Swap by swap: an antibody Fv against a Pseudomonadota regulatory protein

D78 is the residue to find first on this target, a regulatory protein from Pseudomonadota. It is an acid on a helix, and in the starting antibody both chains reach it: S106 of the heavy chain and Y49 of the light chain each hydrogen-bond to it. Around it lie two other kinds of surface. One is a basic patch, R25, R26 and R28, which faces heavy-chain acids D55, D109 and D29. The other is a greasier stretch including V12, V15 and L67, covered by light-chain Y30 and F32. Structures and outcomes here are all computed: they are a model's reasonable expectations, and no experiment has checked them.

Residues are numbered straight along each chain, not by an antibody scheme. Each mutant is compared with the parent sequence, meaning the best design so far.

The target: MRYSPEALMAFVETVSCGSFSAAARRLRKSQSTISTAIAHLEADLGFSLFDRSSRQPVLTEEGKRVLSYVQAILSASDRLDEVALTLSGETEARLTFVLSDTLHPDSLEELMVAV

The starting antibody, heavy chain then light: VH: EVHLVESGGGLVQPGRSLRLSCAASGFTDDTLSMHWVRQAPGKGLEWVSDIDVDDGNTGYADSVKGRFTVSRDNAKNSLYLQMNSLRGEDTAIYYCAKTGRGKRGSYSDAMDVWGQGTTVTVSS VL: DIQMTQSPILLSASVGDRVTITCRASQSVYRFLNWYQQRTNGSPRLLIYAASNLASGVPSRFSGSGSGTDFTLTINSLQPDDEADYYCQQAYAAHPLTFGAGTRLEIK

In silico complex, binder last:
Amino acid sequence: MRYSPEALMAFVETVSCGSFSAAARRLRKSQSTISTAIAHLEADLGFSLFDRSSRQPVLTEEGKRVLSYVQAILSASDRLDEVALTLSGETEARLTFVLSDTLHPDSLEELMVAV
Amino acid sequence: EVHLVESGGGLVQPGRSLRLSCAASGFTDDTLSMHWVRQAPGKGLEWVSDIDVDDGNTGYADSVKGRFTVSRDNAKNSLYLQMNSLRGEDTAIYYCAKTGRGKRGSYSDAMDVWGQGTTVTVSS
Amino acid sequence: DIQMTQSPILLSASVGDRVTITCRASQSVYRFLNWYQQRTNGSPRLLIYAASNLASGVPSRFSGSGSGTDFTLTINSLQPDDEADYYCQQAYAAHPLTFGAGTRLEIK
Repeated sequence: MRYSPEALMAFVETVSCGSFSAAARRLRKSQSTISTAIAHLEADLGFSLFDRSSRQPVLTEEGKRVLSYVQAILSASDRLDEVALTLSGETEARLTFVLSDTLHPDSLEELMVAV
Repeated sequence: EVHLVESGGGLVQPGRSLRLSCAASGFTDDTLSMHWVRQAPGKGLEWVSDIDVDDGNTGYADSVKGRFTVSRDNAKNSLYLQMNSLRGEDTAIYYCAKTGRGKRGSYSDAMDVWGQGTTVTVSS
Repeated sequence: DIQMTQSPILLSASVGDRVTITCRASQSVYRFLNWYQQRTNGSPRLLIYAASNLASGVPSRFSGSGSGTDFTLTINSLQPDDEADYYCQQAYAAHPLTFGAGTRLEIK
């Protein structure tokens, strides 16, 4: 992915909170870290996401146009994590079933001796 | 795991006051804000007030501004709603709710934990 | 204030049906849109956040879609326990947060 996940999160949190400092507190980062991450994202995109002429960050027209896409990327990442957890749980259940079927009391004793 | 328990509801006459409490247990440090949401009998949900856990910034619905005050005791993880000059239209179940960071960095101001509610009835 | 309009107000359906509830915002809320379920005599429960993300413990037959002003909650293969009131809520403008008026889903 061309864009840092951390920068995408910083962008959305800044929109949600209405300030870089509040977003930094939510993300447990310094304000300079958040501001730098967003600046790098803006450089990668080729346009500004926030108008910084006022004290509070205001979305640019470009920022408004891309906000829903950034949110969709983060949502897809969450869905991937959910699927991965489900698949890991299914794999563990299959392994447990195979071991349970193999580790009958008599079989376990024979396995321990062979090792 | 966070649990929210409201208390302090009751029957009061118009013009009187009540103080609602919301006790949080199992608190985690990913709570972002706490909210009061009410529901009049047979009606939908109405946001009433909130408070930011970090900076204490508060907000109020226009229908309660100047009459209701939200506050929080950080040490006790408790949320309060002081309701003054109560009116019949304030009759509702009052819910305490919190927002939090989603797992794995997903962000929304969604109310992911709700209490059972406490009933306020304002009647002559 | 951002007005949230839900449709339909009342929906009646059978177990196994696919049902759809819509929510329209009076201005763009981007993807800052949540859905809640409230069963009779119960508290609200978060179903969907950020327009399309399932909350923890919510069955996969629930899904959300949309962005901007138009949003949809879909329940595939309706179950008896899905009989409830459903609310959308915008989280873009925090003061005030606003809910739709609700949709009552009844199981035939």

1. What happens when the heavy chain takes an L to F swap at position 32, in the first CDR loop, and the light chain an S to H swap at position 56, in the second? L32 lies against target R26, while S56 has no lasting contact. Computed binding goes up, and this mutant becomes the parent sequence. F32 still covers R26, H56 grazes E82, and heavy Y107 adds V12 to its contacts. A plausible reason is that the larger, aromatic F covers R26 better than L, though the two swaps are not separated.

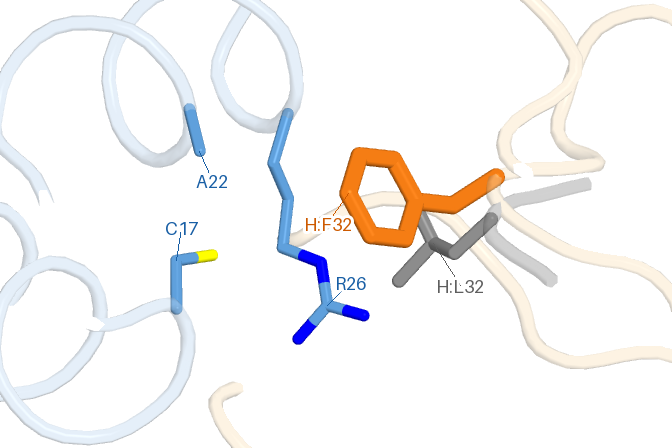
Heavy-chain L to F at position 32, with the old side chain gray, the new one orange and target residues C17, A22 and R26 blue. The close-ups each come from a single predicted structure, whose polar contacts are dashed; the discussion ignores those that don't recur across predictions.

2. Can the design spare two tyrosine features at once? Heavy Y107, in the third CDR loop, lies on V12 and E13; it goes from Y to A. Light Y30, in the first loop, covers K64 and L67; it goes from Y to F, losing only a hydroxyl. The mutant is predicted to strengthen binding and is carried forward. A107 no longer touches the target, F30 keeps both of its predecessor's contacts, and heavy R104 gains a hydrogen bond to S77. F may suit the greasy side of L67 better than Y, but the gain can't be assigned to either swap.

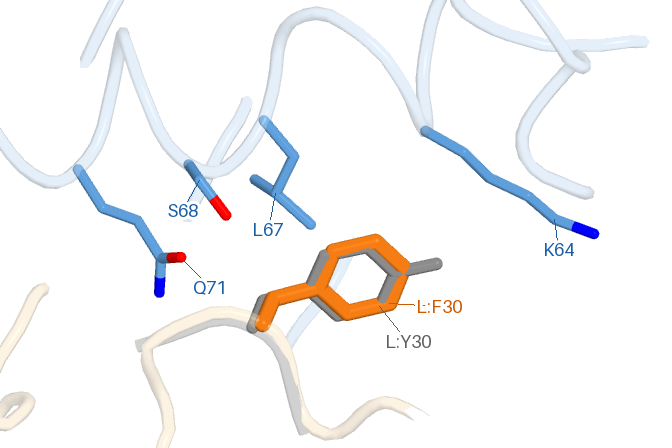
Light-chain Y to F at position 30, with target residues K64, L67, S68 and Q71.

3. How much does the charge on two arginines matter? In the third heavy loop, R101 hydrogen-bonds to the backbone of R26 but sits near R28, a like charge; it becomes Y. Its neighbor G105, which only grazes M9, becomes S. In the first light loop, R31 lies along S68, Q71 and A72, with a backbone hydrogen bond to Q71; it becomes L. The modelled interface is essentially unchanged overall, so the parent sequence stays. Y101 loses its contacts, while S105 gains M9, L74 and hydrogen bonds to D78. L31 keeps every contact R31 had, which suggests that its charge does little here. Heavy R104, meanwhile, lets go of M9 and S77, so gains and losses may cancel.

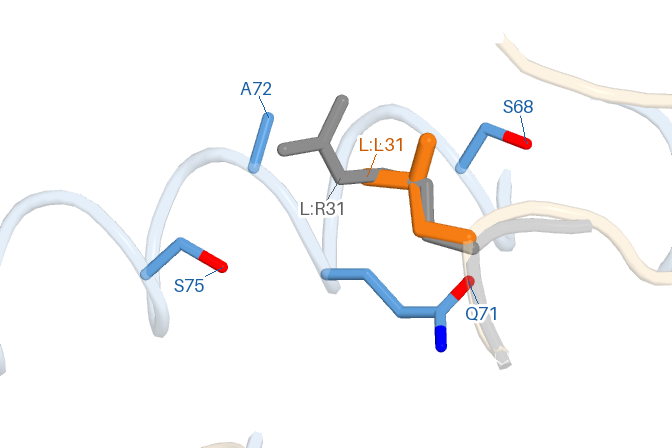
Light-chain R to L at position 31, with target residues S68, Q71, A72 and S75.

4. What if the heavy chain changes at three places: F to M at position 32, R to N at 104 and G to D at 105? F32 rests on R26. R104 does the most, touching M9, hydrogen-bonding to S77 and forming a salt bridge with D81. G105 merely brushes M9. The modelled interface deteriorates badly, and the mutant is dropped. M32 still covers R26, but N104 only skims M9, D78 and D81, and D105 only skims L74. Trading a positive charge for a neutral residue and adding an acid, close to D78 and D81, probably hurts, though the three swaps can't be ranked.

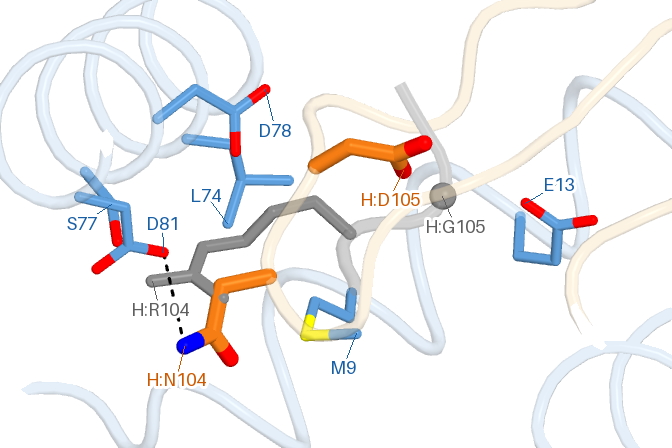
Heavy-chain R to N at position 104 and G to D at position 105, with target residues M9, E13, L74, S77, D78 and D81.

5. Position 104 again: can R give way to Q, one carbon longer than N? Here the heavy chain also takes D to H at position 109, where D109 hydrogen-bonds to S16, and the light chain takes A to P at position 93 in its third loop, where A93 touches nothing lastingly. R104 still holds M9, S77 and D81. This mutant is predicted to strengthen binding and becomes the parent sequence. Q104 gives up the salt bridge but settles against L74 and D78, with a backbone hydrogen bond to D78. H109 keeps the bond to S16, and P93 remains without contact. Also new are a backbone hydrogen bond from heavy A107 to S16 and contact between light F30 and L59. Q's extra length over N may help it cover this surface, but the credit is shared among three swaps.

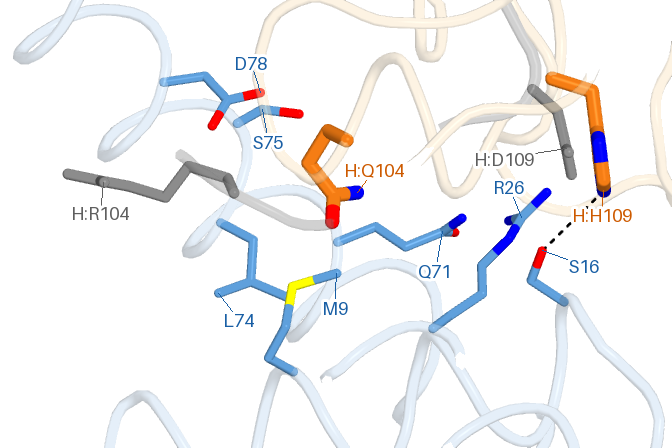
Heavy-chain R to Q at position 104 and D to H at position 109, the old binder laid onto the new pose, with target residues M9, S16, R26, Q71, L74, S75 and D78.

6. Is any greasy side chain good enough at light position 30? F30 now covers L59, K64 and L67, and it goes from F to M; in the first heavy loop, D30, which has no lasting contact, goes to E. Computed binding goes down sharply, and the parent sequence stays. M30 keeps both leucines but loses K64, and E30 still touches nothing. Heavy Q104 also loses D78, and light F32 loses Q71. M has no aromatic ring to set against the charged K64, which may be part of the cost.

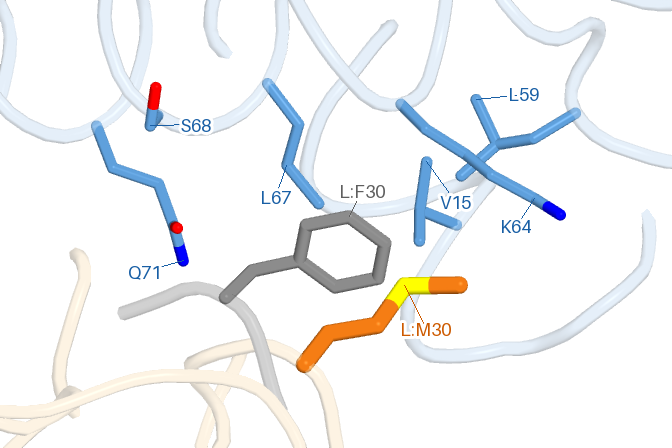
Light-chain F to M at position 30, with target residues V15, L59, K64, L67, S68 and Q71.

7. The same question can be put to light F32, which reaches V12, V15, S16 and Q71. It goes from F to M, alongside two heavy-chain swaps in the third loop: R to E at position 101, where R101 now lacks lasting contact, and S to I at 106, where S106 just grazes E13 and R26. The mutant is predicted to weaken binding by a wide margin, and it is not kept. M32 holds only S16. I106 gains R26, E101 skims the like-charged D78, and light Y49 loses its hydrogen bond to D78. The slimmer M probably fills the space between the valines less well than F.

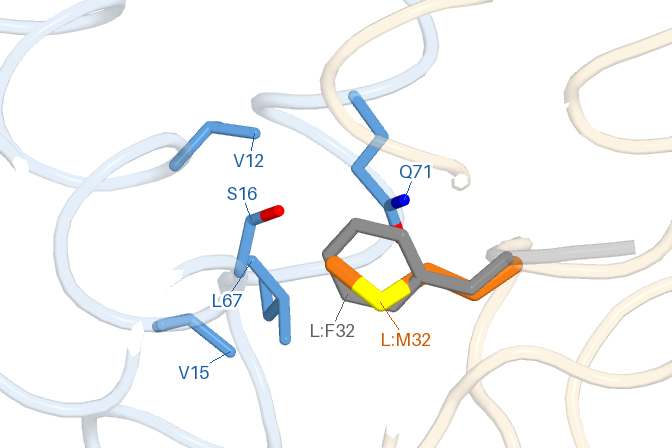
Light-chain F to M at position 32, with target residues V12, V15, S16, L67 and Q71.

8. Could an acid at light position 30 pair with K64? F30, which touches L59, K64 and L67, goes from F to D, and in the third heavy loop G102, free of lasting contact, goes to W. The modelled interface deteriorates greatly, so the parent sequence holds. The model does not settle on a trustworthy placement for this mutant, so its contacts can't be read. A small charged D is a poor match for two leucines, which may outweigh any attraction to K64; the bulky W could also contribute.

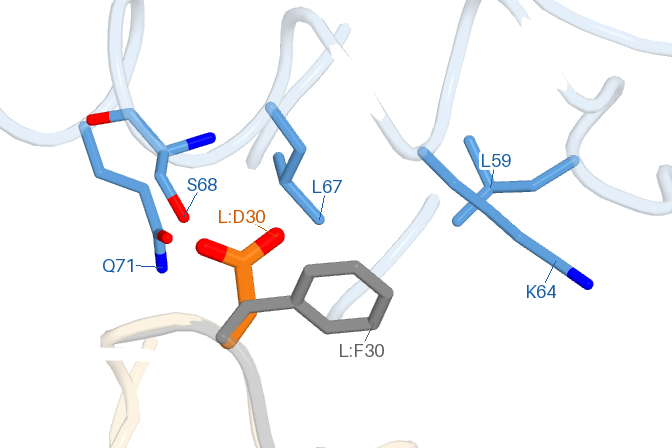
Light-chain F to D at position 30, the mutant laid onto the earlier design's pose, with target residues L59, K64, L67, S68 and Q71.

9. What is one hydroxyl worth? Light Y49, a framework residue, hydrogen-bonds to D78; it goes from Y to F. Nearby in the second loop, S52 grazes R79 and goes to K. Computed binding goes down by a large amount, and the mutant is set aside. F49 only skims D78, and K52 touches nothing lastingly. Light N53 loses its bond to the backbone of S75, and H56 its bond to E82. F can't make the hydrogen bond that Y made with its side chain, a likely part of the loss.

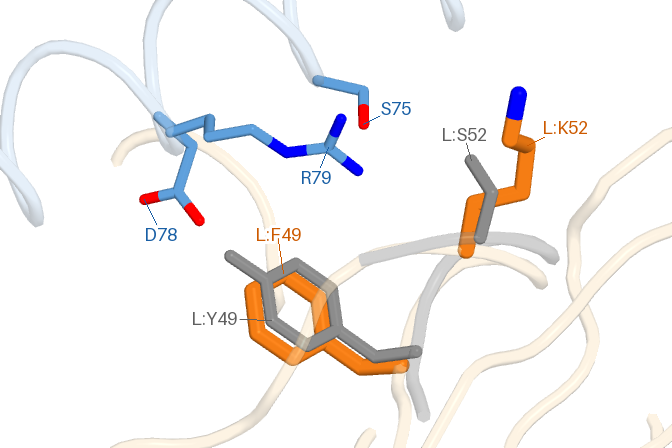
Light-chain Y to F at position 49 and S to K at position 52, with target residues S75, D78 and R79.

10. Suppose two light-chain tyrosines both become leucine: Y to L at position 49, which bonds to D78, and Y to L at position 92, in the third loop, which lies on V15. The swaps are predicted to weaken binding severely, and the parent sequence remains. L49 has no lasting contact and L92 only brushes V15. Heavy Q104 also lets go of L74 and D78. New contacts from heavy F32 to C17, heavy D54 to R25 and light N53 to D78 do not make up for this. L can't replace Y's hydrogen bond to an acid.

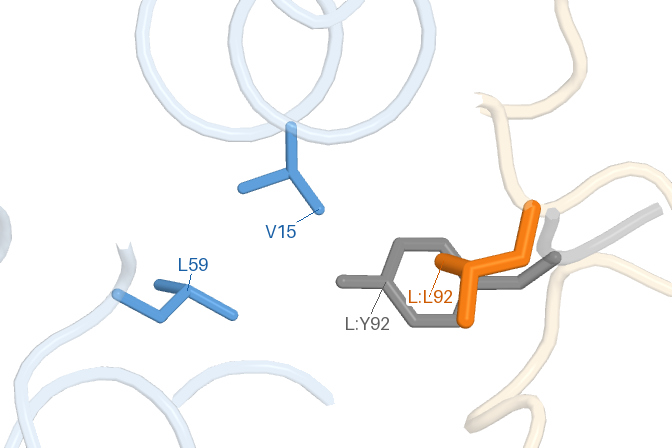
Light-chain Y to L at position 92, with target residues V15 and L59.

11. Does Y49 to F fare differently with another partner? The light-chain swap returns, removing the hydrogen bond to D78, now beside G to Y at heavy position 102, where G102 makes no lasting contact. The modelled interface deteriorates, plainly but less than in the previous mutant, and the parent sequence is kept. F49 lies against D78 this time, Y102 brushes E82, and heavy Q104 gains M9. Contact alone seems a weak substitute for a hydrogen bond to the acid, though Y102 may share the blame.

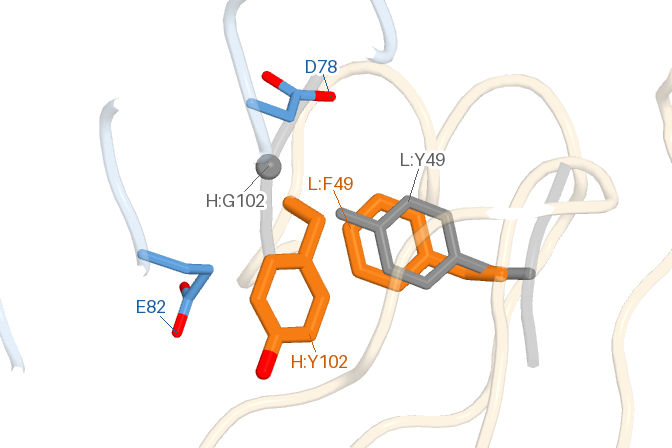
Light-chain Y to F at position 49 and heavy-chain G to Y at position 102, with target residues D78 and E82.

12. Would more aromatic surface on the heavy chain help? T31, in the first loop and without lasting contact, goes to W; K103, in the third loop and lying on M9, goes to F. On the light chain, A94, which grazes S16, goes to N. Computed binding goes down, and the mutant is not carried forward. F103 keeps M9 and adds L27, heavy A107 gains V12 and light P93 gains S16. W31 and N94, however, have no lasting contact, and Q104 loses both L74 and D78. That last loss may outweigh the new greasy contacts.

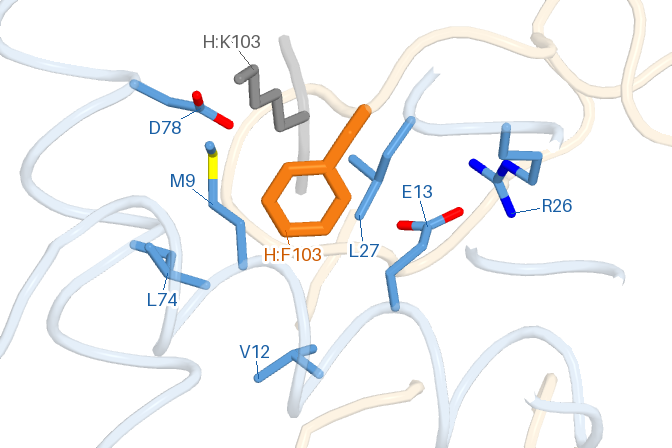
Heavy-chain K to F at position 103, with target residues M9, V12, E13, R26, L27, L74 and D78.

13. If D78 wants a polar partner, will a shorter one do? Light Y49, bonded to D78, goes from Y to N, while contact-free heavy T31 goes to D. The mutant is predicted to weaken binding, and the parent sequence stands. N49 makes no lasting contact, and neither does D31. Heavy A107 gains E13, but Q104 loses D78, N53 loses the S75 backbone and H56 loses E82. N is polar but much smaller than Y, so it probably falls short.

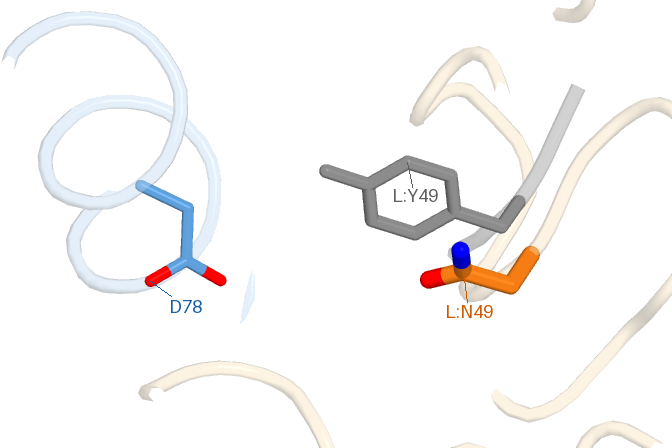
Light-chain Y to N at position 49, with target residue D78.

14. Is L a better stand-in than M for light F32, with its contacts to V12, V15, S16 and Q71? Here F goes to L, and heavy K103, which lies on M9, goes to T. The modelled interface deteriorates heavily, and the swaps are rejected. L32 only skims Q71, and T103 trades M9 for a glancing touch on D78. Both new side chains are smaller than the old ones and probably cover less of the greasy surface.

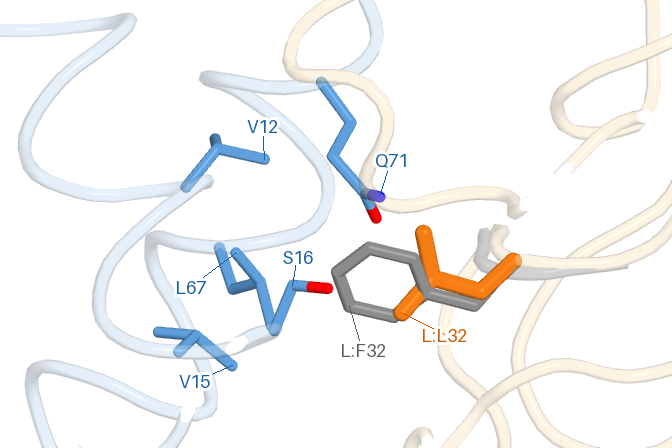
Light-chain F to L at position 32, with target residues V12, V15, S16, L67 and Q71.

15. Finally, can light position 30 be polar without charge? F30, on L59, K64 and L67, goes from F to Q. In the second loop N53, which hydrogen-bonds to S75 through both that residue's backbone and its side chain, also goes to Q. Computed binding goes down steeply, and the parent sequence is unchanged. Q30 keeps only L67. Q53 still holds S75 but loses the bond to its backbone, and R31 loses its backbone bond to Q71. Heavy H109 gains R26. Polar Q is likely a poor fit between leucines, though N53's change may add to the damage.

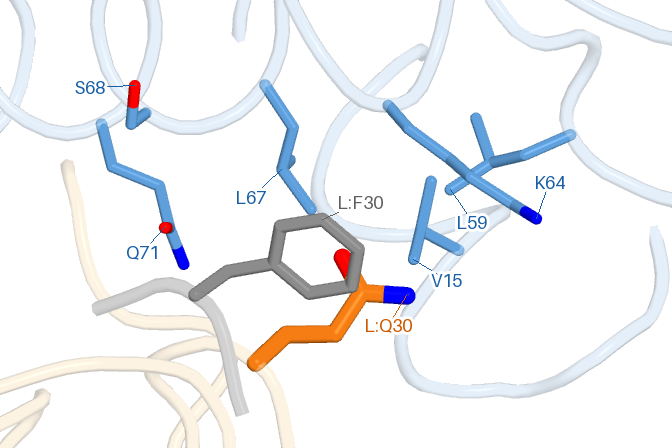
Light-chain F to Q at position 30, with target residues V15, L59, K64, L67, S68 and Q71.

The best design overall is the mutant from question 5. It carries F32, Q104, A107 and H109 on the heavy chain, and F30, H56 and P93 on the light chain. Its binding is predicted to be far stronger than that of the starting antibody.

The final design, heavy chain then light: VH: EVHLVESGGGLVQPGRSLRLSCAASGFTDDTFSMHWVRQAPGKGLEWVSDIDVDDGNTGYADSVKGRFTVSRDNAKNSLYLQMNSLRGEDTAIYYCAKTGRGKQGSASHAMDVWGQGTTVTVSS VL: DIQMTQSPILLSASVGDRVTITCRASQSVFRFLNWYQQRTNGSPRLLIYAASNLAHGVPSRFSGSGSGTDFTLTINSLQPDDEADYYCQQAYPAHPLTFGAGTRLEIK

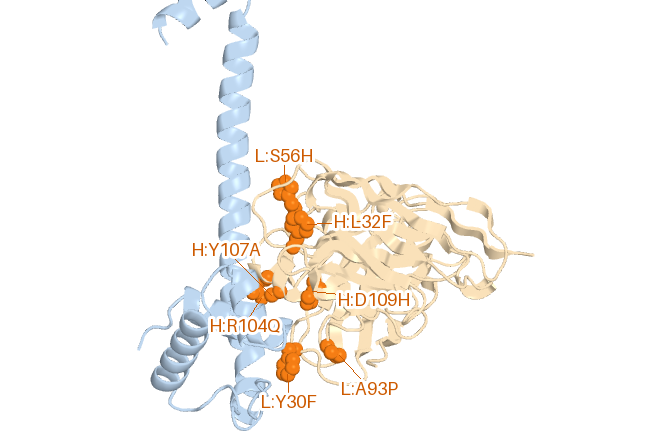
The whole final complex, with the target pale blue, the binder pale orange and the side chains that differ from the start shown as orange spheres.

What does this target want from a binder? The predictions favor a light chain that does much of the holding. Position 30 favors F, which covers L59, K64 and L67; M, D and Q all come with large predicted losses. Position 32 also favors F, against V12, V15, S16 and Q71, since M and L both fare far worse. Position 49 favors Y, whose hydrogen bond to D78 is lost with F, L or N. Every one of those swaps had company, so it is the repetition that carries the lesson.

On the heavy chain, position 104 favors Q, resting on L74 and D78, over N, though other changes came along each time. K at 103 looks better than F or T, with the same doubt. D55, paired with R25, and D52, paired with R26 in the final model, suit the basic patch, but neither was varied. The predictions also advise against new acids near D78 and D81, against small or polar side chains over the greasy stretch, and against assuming that a residue without contacts is free to change: G102 and T31 were swapped only in mutants that lost ground, for reasons the contacts do not settle.